The target is caffeine dehydrogenase subunit beta.

Target sequence: MKPVAFDYAAAADSGDALRLLSGGHGTKIAAGSQSLGPMLNLRLARPARLVDVSLAADLRQTADEGDTILYGAATTHAEVEDGVVPDATGGWLTSIARGIAYRAVRNRGTMGGSLAHADPAADWVVTLTGLGAEVVLLSATGTRSLPVSDFITGPLTTALAEGEMITGIRIAKRGPDARWGYWKFTKKRGDFAKASATVLIDPGRNETRIVVGAIERAPIVLPDPAAILADPAGALAELERLTAANPPESLALHAAAVARAIALAQSSNQETAAP

Starting binder: GDEEALAKFYRHIRYRLRQMVPNVTEEQIREAIEFISGQVPPEDMGTAERYVRYVVIFLREQQ

Structure prediction before any mutation:
Amino acid sequence: MKPVAFDYAAAADSGDALRLLSGGHGTKIAAGSQSLGPMLNLRLARPARLVDVSLAADLRQTADEGDTILYGAATTHAEVEDGVVPDATGGWLTSIARGIAYRAVRNRGTMGGSLAHADPAADWVVTLTGLGAEVVLLSATGTRSLPVSDFITGPLTTALAEGEMITGIRIAKRGPDARWGYWKFTKKRGDFAKASATVLIDPGRNETRIVVGAIERAPIVLPDPAAILADPAGALAELERLTAANPPESLALHAAAVARAIALAQSSNQETAAP
Amino acid sequence: GDEEALAKFYRHIRYRLRQMVPNVTEEQIREAIEFISGQVPPEDMGTAERYVRYVVIFLREQQ
Repeated sequence: MKPVAFDYAAAADSGDALRLLSGGHGTKIAAGSQSLGPMLNLRLARPARLVDVSLAADLRQTADEGDTILYGAATTHAEVEDGVVPDATGGWLTSIARGIAYRAVRNRGTMGGSLAHADPAADWVVTLTGLGAEVVLLSATGTRSLPVSDFITGPLTTALAEGEMITGIRIAKRGPDARWGYWKFTKKRGDFAKASATVLIDPGRNETRIVVGAIERAPIVLPDPAAILADPAGALAELERLTAANPPESLALHAAAVARAIALAQSSNQETAAP
Repeated sequence: GDEEALAKFYRHIRYRLRQMVPNVTEEQIREAIEFISGQVPPEDMGTAERYVRYVVIFLREQQ
């Protein structure tokens, strides 16, 4: 049996990427990593063509939109880490990026690729949900935007339609009174989390959010973050209620991650501490 | 070597799926193995277990 052959094309911009995507079934975005998706009950497919968007000029642009910054989907972890792009949050994105994998991976990996892959344990999945970020999606029929919390629909699963691609991530600018905590429990520094949580407290925008990641499903946005801020010990019971239909084997680390993230947000947002 | 790592990898996936999904079928196990092995090298058992847990969630929701 011969291996399946496929083709490789580099796109100059998002319009070129769309044109190449429309060239046939089995075409997928490479670099900037669109997930091939979990396909239980379907044959694992190898794409007929991979479209490389790593050099697509408009997907590498950053735009200041006033209250938000729009990051091109091909923005690398290293570009965020190095301050090559402005940090809408005043330093939180830089801190998150520094905790991803190794530097060699950060040079190639992108914000858009992380979201398209949609591993719930990945740093950008839980943190962009925690920041209330939106994704901008492009298809032959036009553009749409939705919150990351609506985009990640399950493990390795997104709301992307066929022929659609992520072009940008929109993140609200944060002022000096906003507070943030991000904690992940890992086996080794840089790994995907065994359990993670984010806390956003932004009084200037009347925004409070607690998100639990690495929980085997789409990140869980806690429905009553004020109650958990007032009593962090309540996080375990709340997570038990929220996962009761399909419980994980353990929630102890996730509850601990919530408590650690709260402590970071209430003291400072200087860093995520490794365990 | 590689054959031992692959055998351990398949055995782990099969064992965990049967343990965590009471009515899992042989077809579902085979499809899960194909999915996971296409994404995860057999030497990376930590990632394999994470992907098994994702498959478990998917399968339980179909029941």

All structures and binding effects here are computed, not measured.

Problem: The starting binder is our first reference, the design to beat. Its I57 rests against target E216, and its R60 hydrogen-bonds to target N246. True or false: I57Y + R60Q strengthens predicted binding.

Solution: True, predicted binding improves, and this mutant becomes the reference. Y57 lies against target P155, E216, R217 and N246, with a backbone hydrogen bond to N246, while Q60 only grazes N246. Binder F58 also gains contact with P155, and binder E61 a hydrogen bond to N246. The broad ring probably helps, though the two replacements are not tested separately.

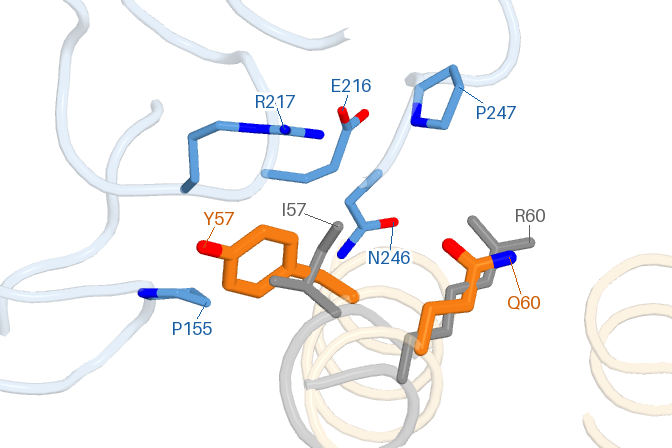
I57Y + R60Q near target P155, E216, R217, N246 and P247, with old side chains gray, new ones orange and target residues blue. Dashes in these pictures mark polar contacts in a single prediction; the discussion ignores those that don't recur across predictions.

Problem: Binder R16 forms a salt bridge with target E249, and binder E61 hydrogen-bonds to target N246. Does R16Y + E61H improve predicted binding, or is it a liability?

Solution: It is a serious liability in the model, so the reference stays. H61 still bonds to N246, but Y16 makes no lasting contact and binder Y57 loses its backbone hydrogen bond. A new salt bridge from binder E31 to target R43 apparently cannot make up for these losses.

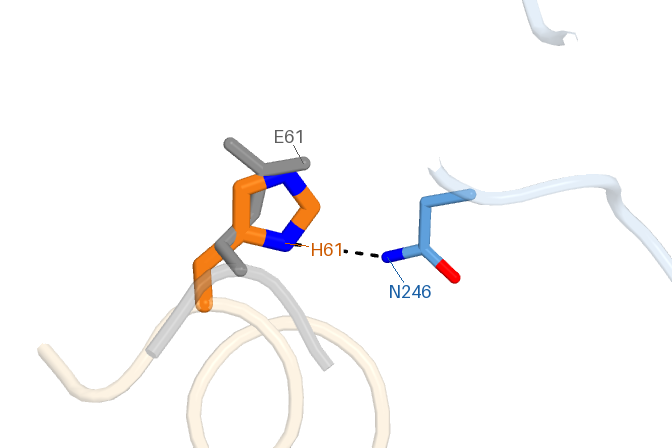
E61H beside target N246.

Problem: Binder S37 has no stable contact, while binder Y51 hydrogen-bonds to target H117 and leans on L156. Is the S37I + Y51L mutant expected to bind less well than the reference?

Solution: Yes, less well, and it is set aside. I37 makes no contact either, and L51 only brushes L156. Leucine is shorter and cannot offer the hydrogen bond, a likely reason for the decline.

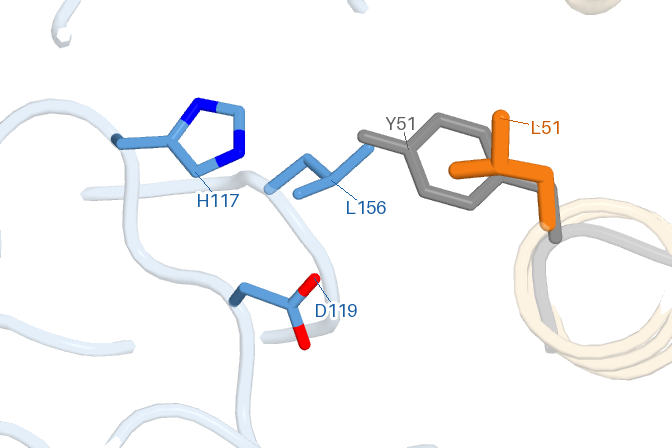
Y51L with target H117, D119 and L156.

Problem: Binder Q39 grazes target L36. Binder Y54 hydrogen-bonds to target D119 and nestles against D119, P120, P155, L156 and E216. True or false: Q39N + Y54F strengthens modelled binding.

Solution: False; modelled binding gets much weaker, and the reference stands. N39 has no lasting contact. F54 keeps most of the packing but loses the hydrogen bond and the contact with E216, which suggests that tyrosine's hydroxyl matters.

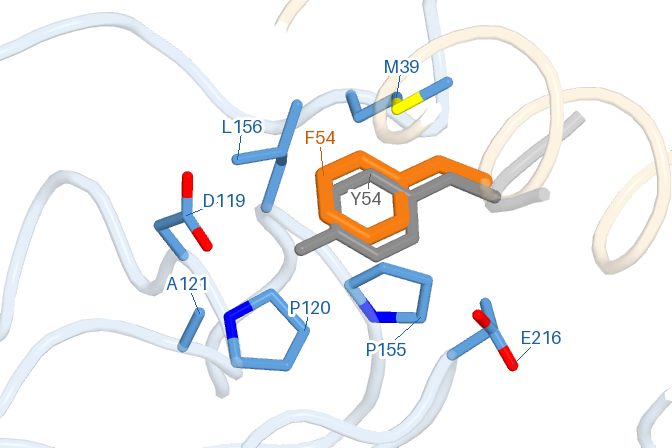
Y54F among target D119, P120, P155, L156 and E216.

Problem: Binder E49 sits near the like-charged target E249, and binder Y57 spans target P155, E216, R217 and N246. Does E49Y + Y57R help or harm predicted binding?

Solution: It does great harm in the prediction and is dropped. Y49 holds no contact. R57 forms a salt bridge with E216 and a hydrogen bond to N246, but brings its positive charge close to R217. The binder shifts, and its R16 and M20 leave E249. Arginine seems a poor substitute for a ring here.

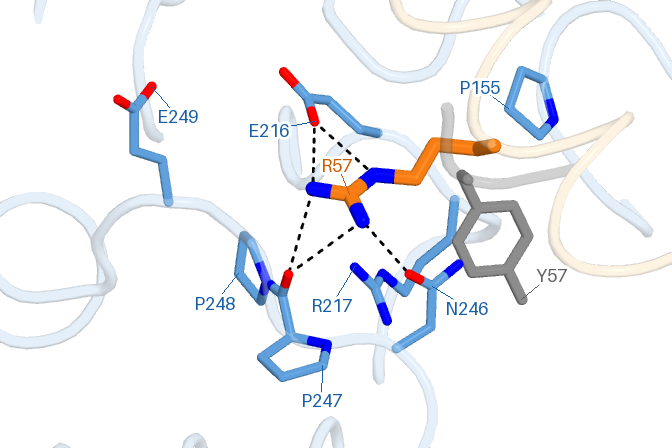
Y57R near target P155, E216, R217 and N246.

Problem: Binder M20 touches target E249, while binder R50 forms a salt bridge with target D119 and lies along F192. Is M20N + R50Y predicted to bind less well than the reference?

Solution: Yes, far less well, so neither replacement is kept. The model cannot place this mutant reliably, leaving no new contacts to interpret. Removing the positive partner of D119 is one plausible cause.

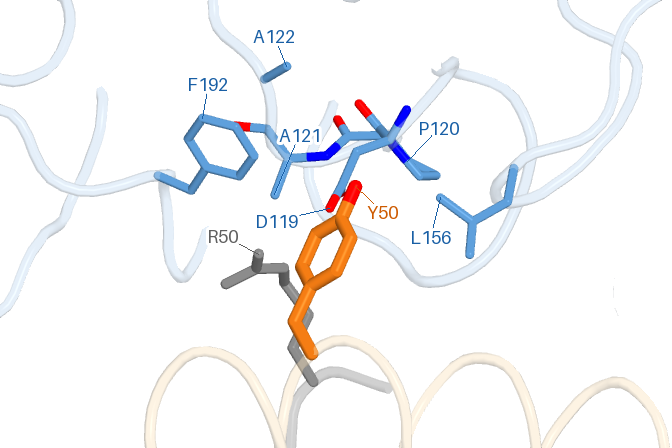
R50Y, overlaid on the reference's pose, near target D119 and F192.

Problem: Binder F9 has no regular target contact, and binder Y57 covers the patch from target P155 to N246. True or false: F9L + Y57V strengthens computed binding.

Solution: False; computed binding falls sharply, and the reference is unchanged. Neither L9 nor V57 engages the target. The binder moves, and its R16 and M20 lose E249. Valine is probably too short for this patch, although F9L could also disturb the binder's fold.

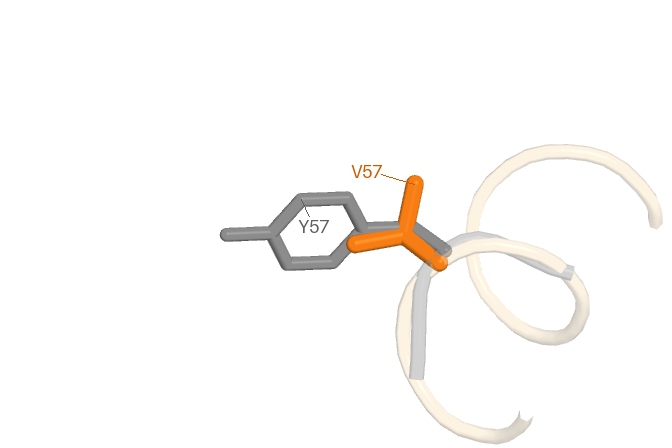
Y57V, with the old binder overlaid on the new pose and no target residue near enough to draw.

Problem: Binder D2, in a loop, makes no lasting contact, and binder Q60 only skims target N246. Does D2S + Q60R improve predicted binding, or is it a liability?

Solution: It improves predicted binding, and this mutant becomes the reference. S2 remains without a partner. The restored R60 lies against N246 and hydrogen-bonds to the backbone of target P247. Arginine's reach and hydrogen-bond donors offer a likely explanation, though D2S may contribute.

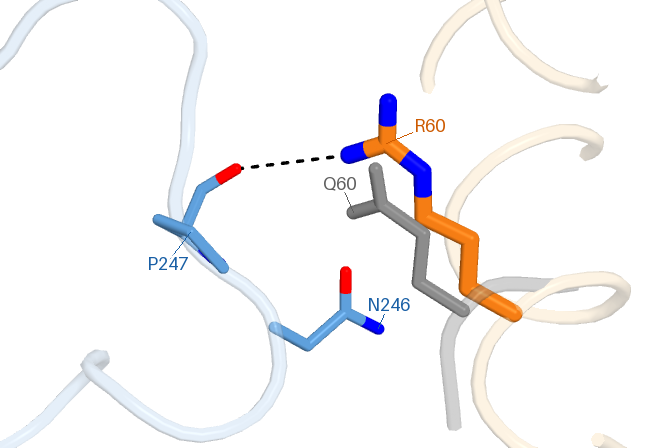
Q60R beside target N246 and P247.

Problem: Binder Y54 bonds to target D119 and packs among its neighbors, while binder Q62 grazes target L40. Is Y54H + Q62K expected to bind less well than the reference?

Solution: Yes, much less well, and it is discarded. K62 has no stable contact. H54 keeps a hydrogen bond to D119 and touches P120, P155 and L156, but no longer packs against D119 or E216. The bond alone appears insufficient without the larger ring.

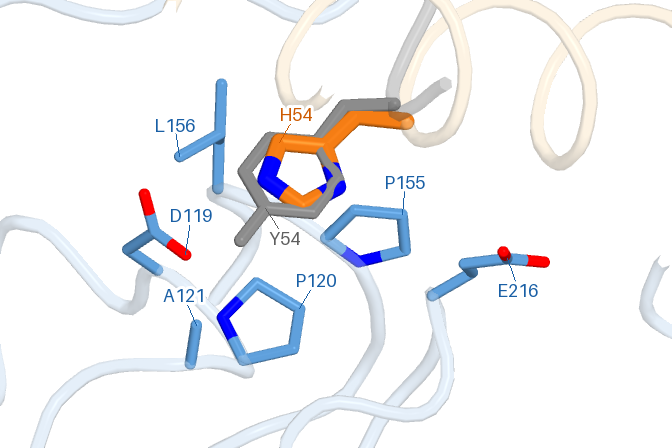
Y54H among target D119, P120, P155, L156 and E216.

Problem: Binder Y51 contacts target H117 and L156, and binder R53 forms salt bridges with target E216 and E249. True or false: Y51R + R53N strengthens predicted binding.

Solution: False; predicted binding is far weaker, so the reference holds. In a shifted pose, R51 takes over the contacts with target D119 and F192 from binder R50. N53 hydrogen-bonds to E216 but, being neutral, forms neither salt bridge. The mutant seems to duplicate one role while giving up others.

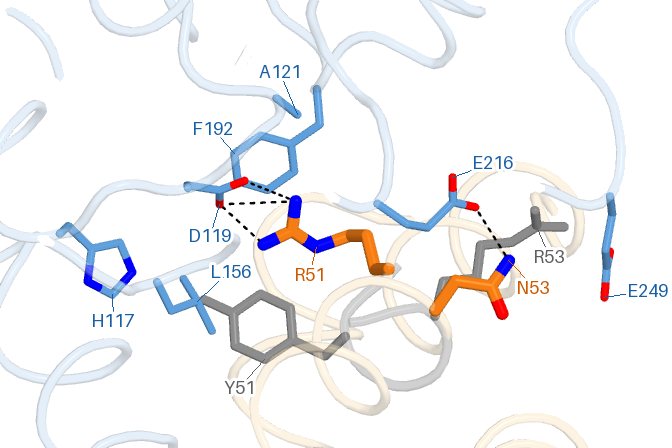
Y51R + R53N near target H117, D119, L156, F192, E216 and E249.

Problem: Binder R50 pairs with target D119 and rests on F192, while binder L59 has no regular contact. Is R50I + L59I a gain or a liability for modelled binding?

Solution: It is a major liability in the model and is not adopted. Neither isoleucine holds on to the target. Position 50 probably needs both length and positive charge, which also fits the result with R50Y.

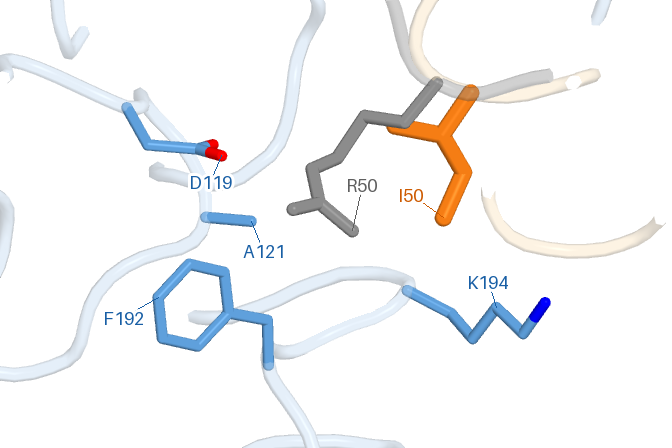
R50I near target D119, A121, F192 and K194.

Problem: Binder I33 has no lasting target contact, and binder Y54 sits among target D119, P120, P155, L156 and E216. Is I33H + Y54L predicted to bind less well than the reference?

Solution: Yes, by a wide margin, and the reference remains. H33 finds no partner, and L54 keeps only P120, P155 and E216. The binder shifts, and its Y51 leaves target H117 and L156. Leucine, with no ring or hydroxyl, may anchor this region poorly.

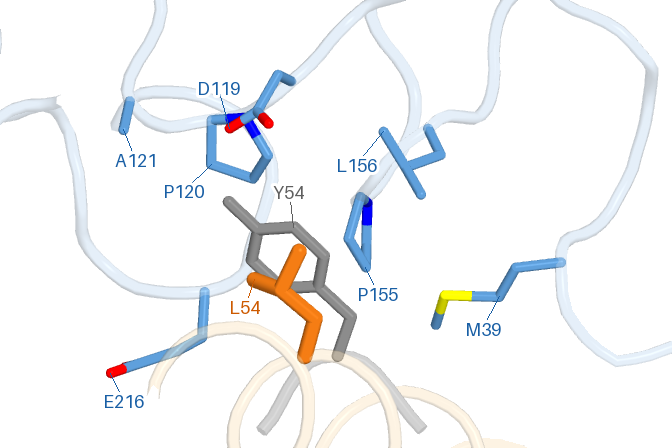
Y54L among target D119, P120, P155, L156 and E216.

Problem: Binder E34 brushes target L44, and binder Y57 now lies against target P155, R217 and N246. True or false: E34M + Y57Q strengthens computed binding.

Solution: False; computed binding gets much weaker, and both replacements are dropped. M34 has no stable contact. Q57 touches E216 and hydrogen-bonds to N246, but the pose changes, separating binder F58 from P155 and binder R60 from P247. A polar link apparently cannot replace the ring's packing.

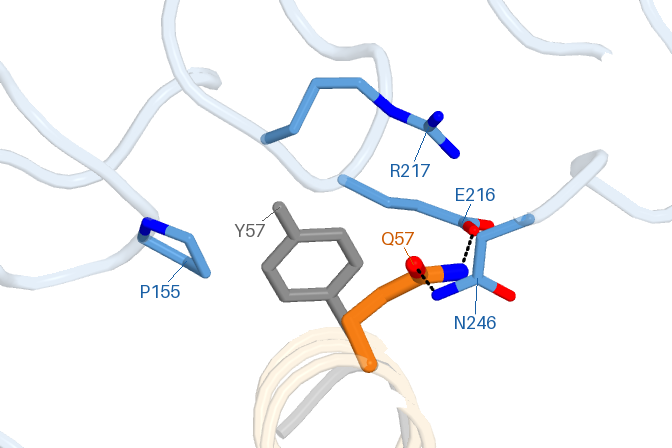
Y57Q with target P155, E216, R217 and N246.

Problem: Binder F35 rests on target L156, and binder F58 on target P38 and P155. Does F35Q + F58P improve predicted binding, or is it a liability?

Solution: It is predicted to be a severe liability, so the reference stays. The binder shifts, Q35 only skims target L42, and P58 has no lasting contact. Two hydrophobic supports are gone, and proline may also distort the binder's third helix.

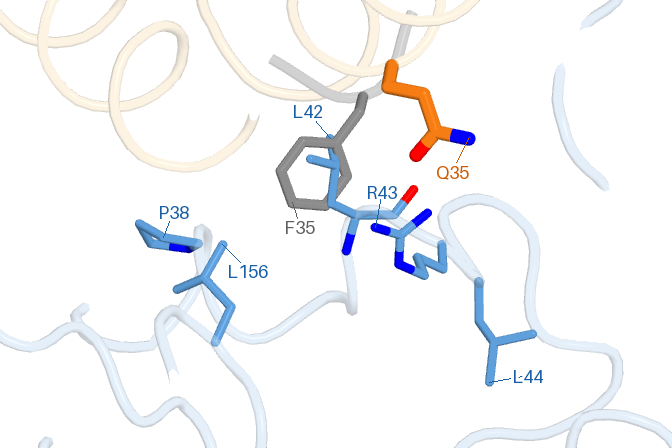
F35Q near target P38, L42, R43, L44 and L156.

Problem: Binder Y54 bonds to target D119 and fills the space beside it, while binder F58 covers target P38 and P155. Is Y54V + F58E expected to bind less well than the reference?

Solution: Yes, far less well, and it is set aside. V54 touches only P155. E58 reaches target L40 and P155, placing a charge against nonpolar side chains, and binder R53 loses its salt bridge with E216. Lost packing and the misplaced charge could both contribute.

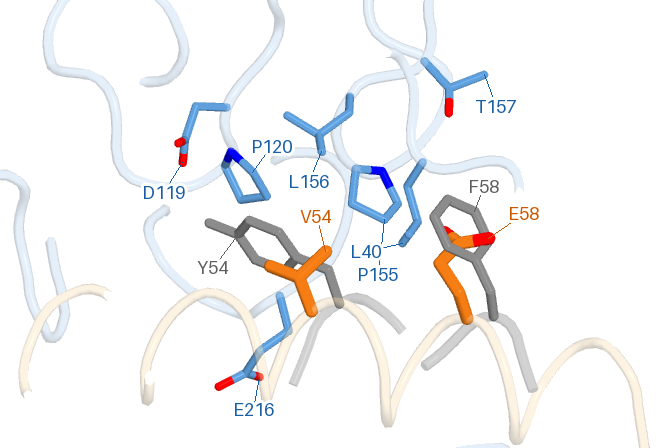
Y54V + F58E near target L40, D119, P120, P155, L156 and E216.

Problem: Binder Y57 contacts target P155, R217 and N246, and binder Q62 grazes target L40. True or false: Y57Q + Q62F strengthens modelled binding.

Solution: False; modelled binding drops steeply, and the reference is retained. Q57 touches only E216, and F62 just brushes target M39. The pose changes again, with binder F58 and R60 losing P155 and P247. Similar losses alongside two different companion replacements point toward Y57Q as the cause.

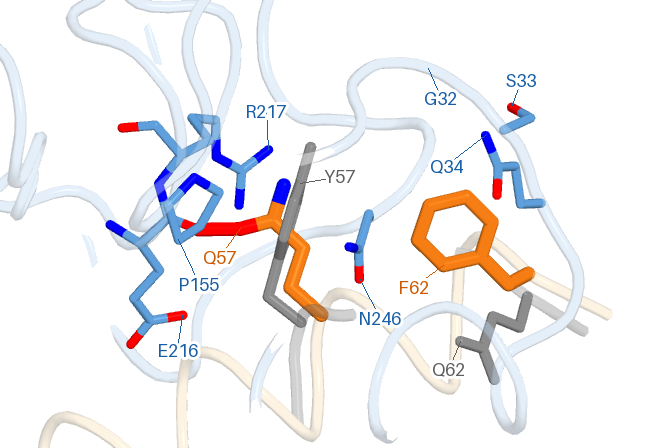
Y57Q + Q62F near target G32, S33, Q34, P155, E216, R217 and N246.

The best design is the reference reached with D2S + Q60R. It differs from the start only by D2S + I57Y, has a confidently modelled interface, and is predicted to bind far better.

Final binder: GSEEALAKFYRHIRYRLRQMVPNVTEEQIREAIEFISGQVPPEDMGTAERYVRYVVYFLREQQ

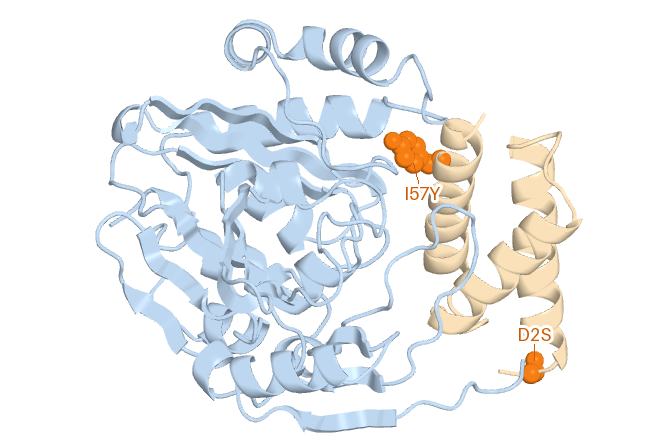
The final complex, with the target pale blue, the binder pale orange and side chains that differ from the start as orange spheres.

The predictions favor a binder whose third helix presents aromatic and positive side chains to the target's loops, although paired replacements leave individual contributions uncertain. Tyrosine suits binder position 54, bonding to target D119 while packing against P120, P155, L156 and E216. It also suits position 57, across target P155, R217 and N246, and position 51, at target H117 and L156. Binder F35 and F58 cover the nonpolar target residues L156, P38 and P155.

Around these rings, the predictions favor arginines: binder R50 for target D119 and F192, R53 for target E216 and E249, R16 for target E249, and R60 for target N246 and the P247 backbone. They argue against shrinking the rings, neutralizing these arginines, putting a positive charge at position 57 beside target R217, or placing proline or an acid at position 58.